Side-chain swaps in a minibinder against a Proteocatella ferredoxin domain

The target is a (2Fe-2S) ferredoxin domain-containing protein from Proteocatella.

Target sequence: MVEVVICVGSSCHMKGSYRVVQTFKEMAQEHGVSDKINIKASFCMKNCVNGISTSVDGQLISGVNISNAPDRFLEFILPKAVSDNS

Starting binder sequence: YNFFAFDEKFEKFFAFVILALEENEVDDKIRELALEAYLQGTKEAFKKFFDYAKENNEKIYEELKDFYKEFQ

All structures and binding effects described here are predicted by computation, and none has been measured in a laboratory.

The first design makes F14L and A15G in the binder's helix 1 and Q40E in helix 2, and the predicted effect on binding is positive. F14 and A15 only graze target H13, whereas L14 packs against target H13 and Y18, and the G15 backbone hydrogen-bonds to that histidine. Smaller side chains may let the helix settle closer. E40 brushes target K25 and binder E11 gains a salt bridge to target R19, although helix 2 loses a contact with target S42 and a hydrogen bond to target S17. All three swaps enter the baseline, the best design so far, on which the next is built.

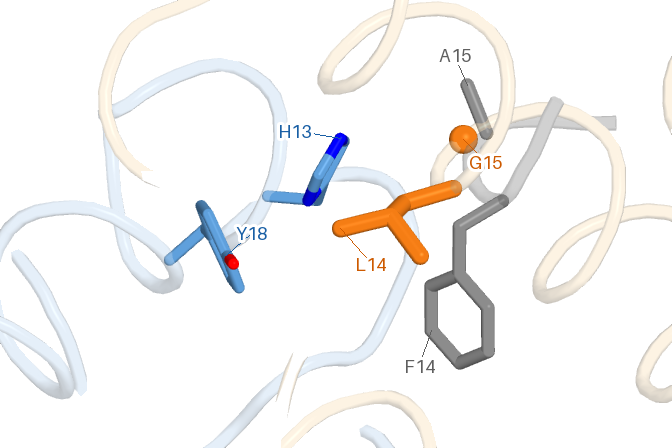
F14L and A15G beside target H13 and Y18, with old side chains gray, new ones orange and target residues blue. The close-ups each come from a single predicted structure, whose polar contacts are dashed; a bond that most other predictions lack is treated as absent in the text.

Scoring places the next design, F3P, F10A and A34L, about level with the baseline in predicted binding. Neither residue at loop position 3 holds a target contact. In helix 1, alanine gives up most of F10's packing on target Y18, while in helix 2, L34 reaches target F43 as binder L21 loses it. Gains and losses may cancel, and the swaps are not kept.

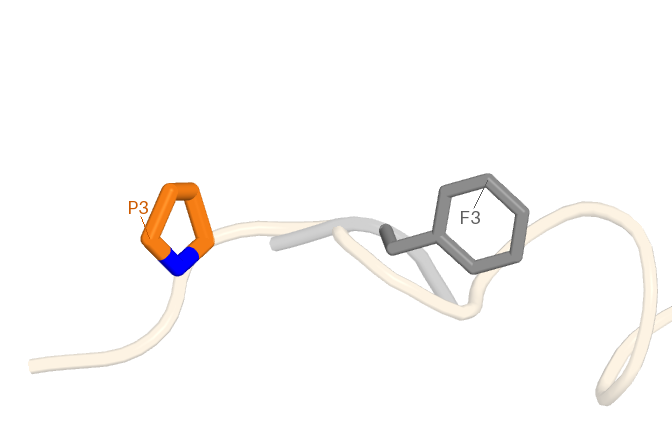
F3P, with the old binder laid onto the new pose and no target residue near enough to draw.

After F10L, L35I and E40Q, the binder is expected to bind much as before. L10 still lies against target Y18, I35 in helix 2 still covers target A41 and F43, and Q40 brushes target K25 as glutamate does. The two packing sites appear to accept other sizeable hydrophobic residues. The baseline stands.

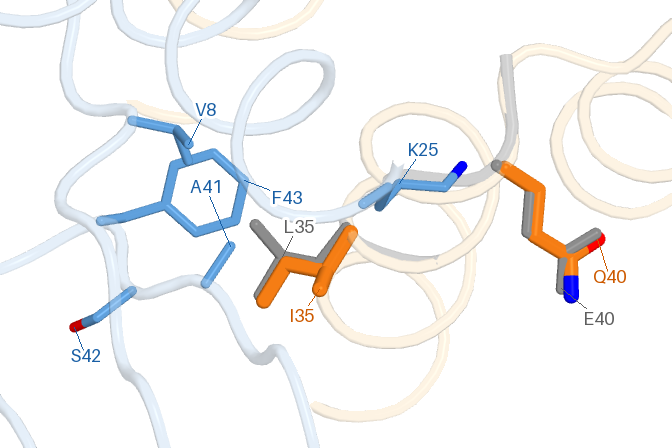
L35I and E40Q with target V8, K25, A41, S42 and F43.

D7S and L19K, both in helix 1, are predicted to make the binder bind no differently. Position 7 has no lasting contact in either form, and K19 only skims target S10, where leucine packs. That packing seems to contribute little. Neither swap is carried forward.

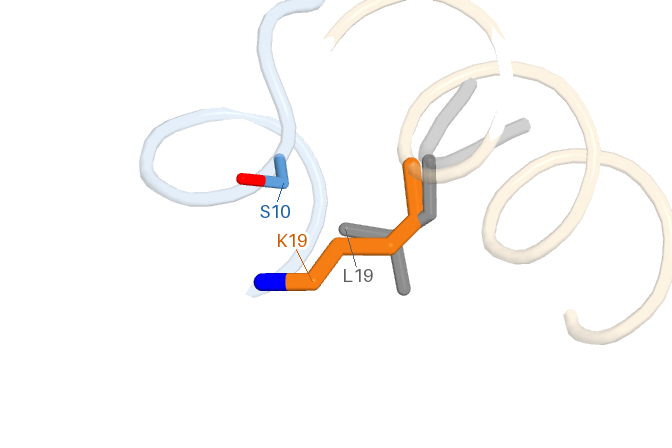
L19K beside target S10.

The binder is next altered by E11R, L35Q and L39Q, and its modelled grip loosens. No reliable pose emerges, so only the old contacts offer clues. Arginine puts a like charge where E11 pairs with target R19. The polar glutamines replace helix 2 leucines that together cover target V21, K40, A41 and F43. Either change could be costly, and the design is set aside.

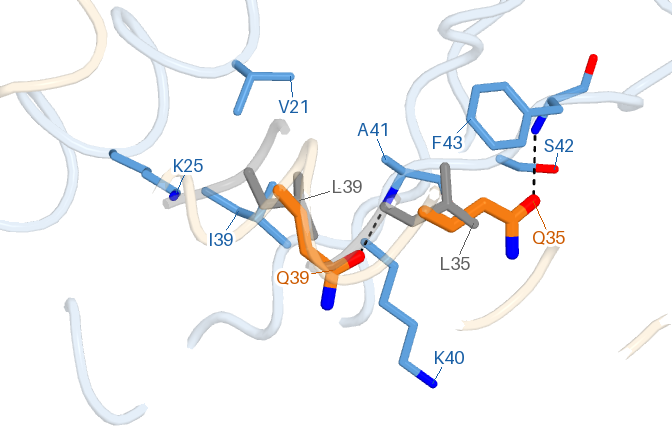
L39Q and L35Q with target V21, K25 and the stretch from I39 to F43.

The predicted affinity conferred by I18L and L21K in helix 1 trails the baseline's by a wide margin. In the baseline, I18 nestles among target V8, G9, S10, H13 and F43, and L21 also leans on that phenylalanine. The new complex cannot be placed with confidence. Leucine's different branching may fit this site poorly, or lysine's charge may be unwelcome beside the aromatic ring. Both swaps are dropped.

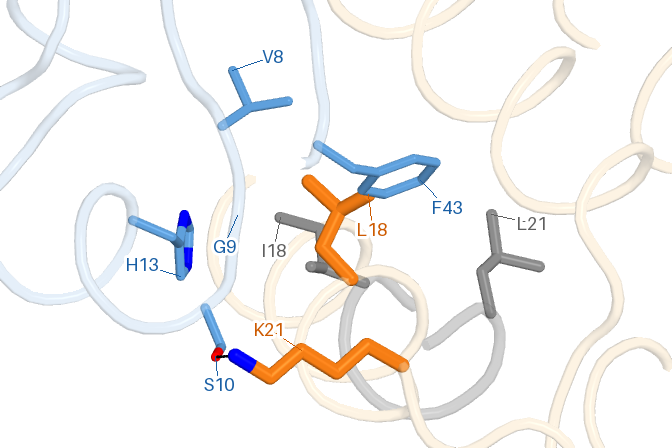
I18L and L21K with target V8, G9, S10, H13 and F43.

The computed effect of F4S and D7S on binding is neutral. F4, in the opening loop, only grazes target Y18, and neither D7 nor the serines hold a contact, so there seems little to lose. Binder F3 picks up packing on target R19, but the baseline is unchanged.

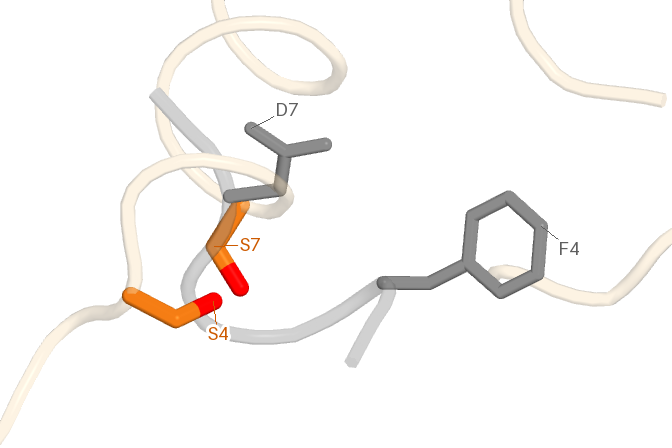
F4S and D7S, with the old binder overlaid on the new pose and no target residue within drawing range.

Scoring of A5F, L14E and Y38V places their predicted binding below the baseline, which stays. The pose is uncertain, leaving the role of F5 in helix 1 unknown. Glutamate brings a charge to where L14 meets target H13 and Y18. Valine probably cannot stand in for Y38 of helix 2, which packs on target V8, H13 and Y18 and hydrogen-bonds to the histidine and the target Y18 backbone.

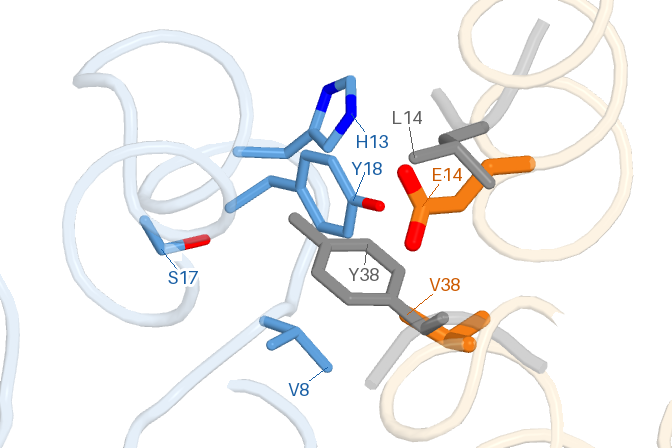
Y38V and L14E with target V8, H13, S17 and Y18.

After F4S, I30L and A34L, the binder is expected to bind more tightly. L34 reaches target F43, which alanine does not, while S4 and helix 2's L30 make no stable contact. Binder F3 now lies against target Y18 and R19, and binder D7 hydrogen-bonds to that tyrosine. In exchange, L21 leaves target F43 and E11 stops packing on target R19. F4S and A34L each appear in an earlier neutral design, and no single swap can take the credit. All three join the baseline.

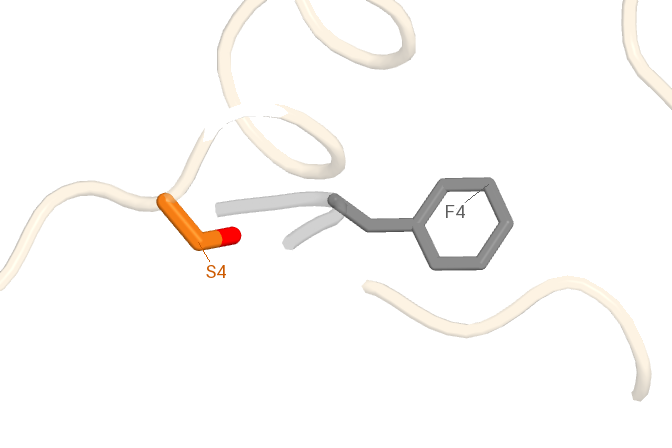
F4S, with the old binder laid onto the new pose and no target residue close enough to show.

Y1A, R31Q and Y38E are predicted to make the binder bind far worse, and are discarded. Q31 in helix 2 keeps arginine's packing on target F43. E38 still touches target V8 and Y18 but loses the tyrosine's hydrogen bonds and its packing on target H13 and S17, plausibly leaving a charge poorly satisfied. In the opening loop, A1 gives up target Q22 and E26, and binder F3 also disengages.

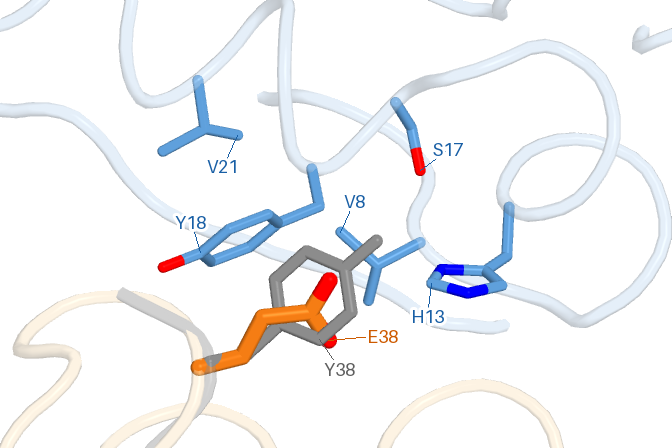
Y38E among target V8, H13, S17, Y18 and V21.

The binder is then altered by I18Q, L19W and Y38W, and its modelled grip loosens sharply. Without a trustworthy pose, the reasons are conjecture. Glutamine makes the I18 contact with target F43 polar, while the tryptophans add bulk where L19 meets target S10 and where Y38 fits against target H13 and Y18. The baseline is retained.

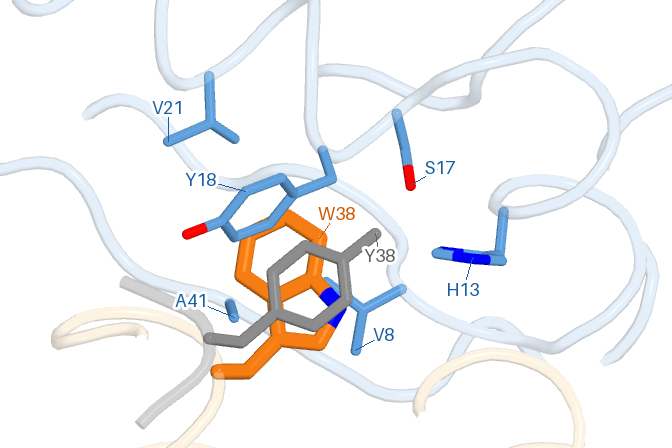
Y38W with target V8, H13, S17, Y18, V21 and A41.

The predicted affinity conferred by Y1F, E22D and L34A trails that of the baseline. E22 in helix 1 hydrogen-bonds to both the side chain and backbone of target S10. Aspartate carries the same charge but loses these bonds, probably because it is a carbon shorter. A34 relinquishes target F43, and F1 only skims target E26 and E30. Binder F3 and D7 also leave target Y18. None of the swaps is kept.

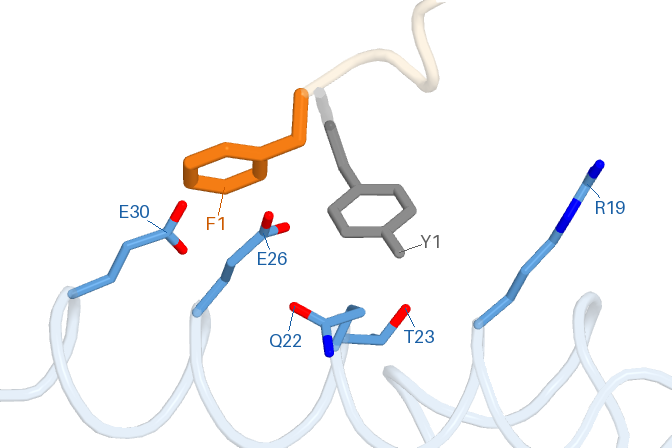
Y1F near target R19, Q22, T23, E26 and E30.

The computed effect of F3W, R31L and G41M on binding is negative. W3 merely brushes target R19, where F3 packs on target Y18 and R19, and L31 preserves the contact with target F43. M41, in the loop after helix 2, adds packing on target Y18, V21 and Q22. The loss at position 3, or of glycine's backbone freedom, may outweigh that gain, though the contacts do not settle it. The baseline holds.

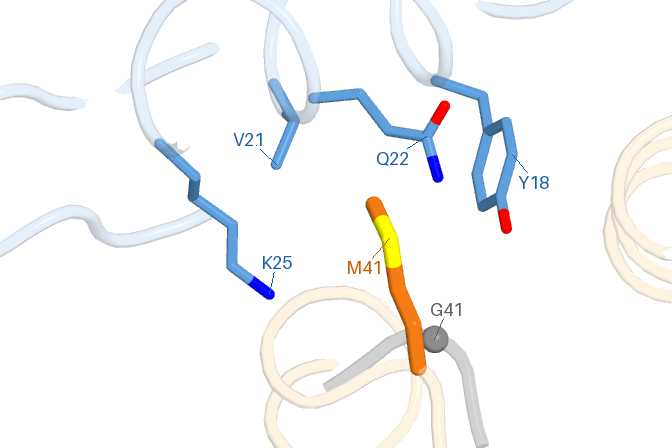
G41M with target Y18, V21, Q22 and K25.

Scoring of D7Y, E11W and Y38F puts predicted binding below the baseline. F38 still packs on target V8 and Y18 but, lacking the hydroxyl, makes none of tyrosine's hydrogen bonds. Y7 loses the aspartate's bond to target Y18, binder F3 loses its packing, and I18 slips off target F43. New hydrogen bonds from W11 to target H13 apparently fail to compensate, and the design is dropped.

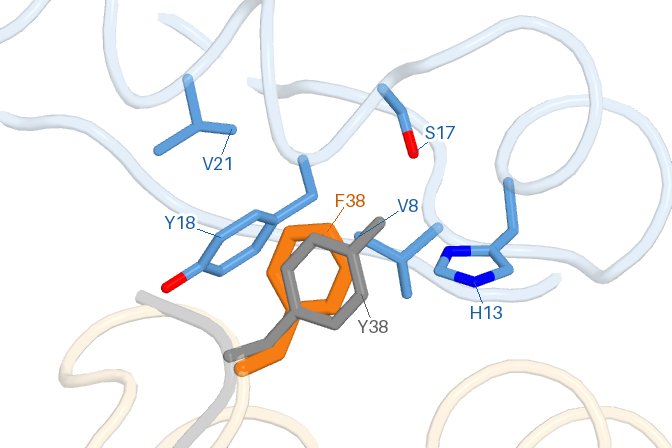
Y38F among target V8, H13, S17, Y18 and V21.

After F10H, I18Y and E22K, the binder is expected to bind more loosely. H10 and the new tyrosine keep their predecessors' packing and add hydrogen bonds, to target Y18 and the target V8 backbone respectively. K22, however, loses hold of target S10, as does binder L19. Lysine's side chain cannot accept hydrogen bonds as glutamate's does, which may explain the decline. The baseline remains.

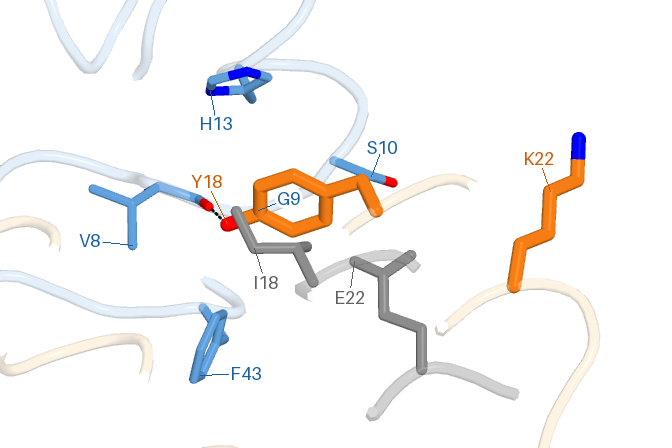
I18Y and E22K with target V8, G9, S10, H13 and F43.

E22K, Y38E and E40D are predicted to make the binder bind far worse, and are not adopted. There is no dependable pose to inspect. Since E40 only grazes target K25, the likelier cause is the joint removal of E22, bonded to target S10, and Y38, bonded to target H13 and Y18.

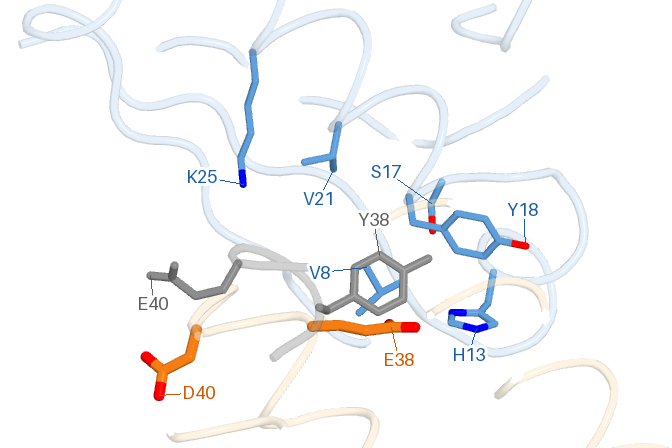
Y38E and E40D with target V8, H13, S17, Y18, V21 and K25.

The binder is altered by Y1S and K12R, and its modelled grip tightens greatly. Y1 packs on target Q22 and E26, whereas S1 scarcely reaches the glutamate, and position 12 in helix 1 has no steady contact before or after. Binder L39 gains packing on target V21, while D7 lets go of target Y18. These contacts do not explain so large a gain. Both swaps are kept.

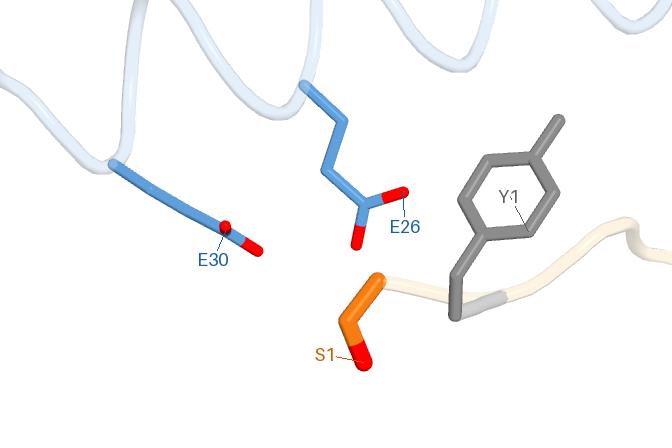
Y1S near target E26 and E30, with the old binder laid onto the new pose.

This design is the best overall and is predicted to bind far better than the starting one. It carries Y1S, F4S, K12R, F14L, A15G, I30L, A34L and Q40E.

Final binder sequence: SNFSAFDEKFERFLGFVILALEENEVDDKLRELLLEAYLEGTKEAFKKFFDYAKENNEKIYEELKDFYKEFQ

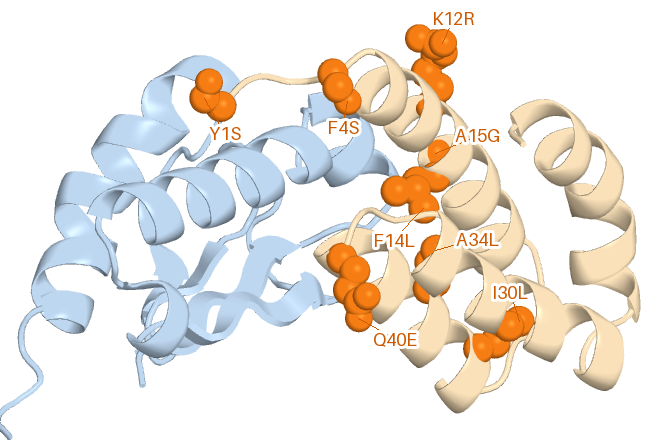
The whole final complex, with the target pale blue, the binder pale orange and side chains that differ from the start as orange spheres.

The predictions favor a binder whose two contacting helices combine hydrophobic packing with well-placed polar groups, although every design changes several residues, so preferences at single positions are inferred. In helix 1, they favor isoleucine at 18 against target G9, S10, H13 and F43, glutamate at 22 to reach target S10, and glutamate at 11 opposite target R19. Phenylalanine or leucine at 10 and leucine at 14 cover target Y18, while glycine at 15 offers its backbone to target H13. In helix 2, they favor tyrosine at 38, supplying both a ring to pack and a hydroxyl to bond near target H13 and Y18. Leucines at 34, 35 and 39 cover target V21 and the stretch from I39 to F43, with isoleucine tolerated at 35.

At the edge, the favored design keeps F3 against target Y18 and R19, with serines at 1 and 4 and, for unclear reasons, arginine at 12. The predictions argue against replacing binder I18 or Y38, even with close relatives, against shortening E22, against reversing the charge at 11 or 22, and against putting polar or charged side chains in place of the leucines at 14, 21, 35 and 39.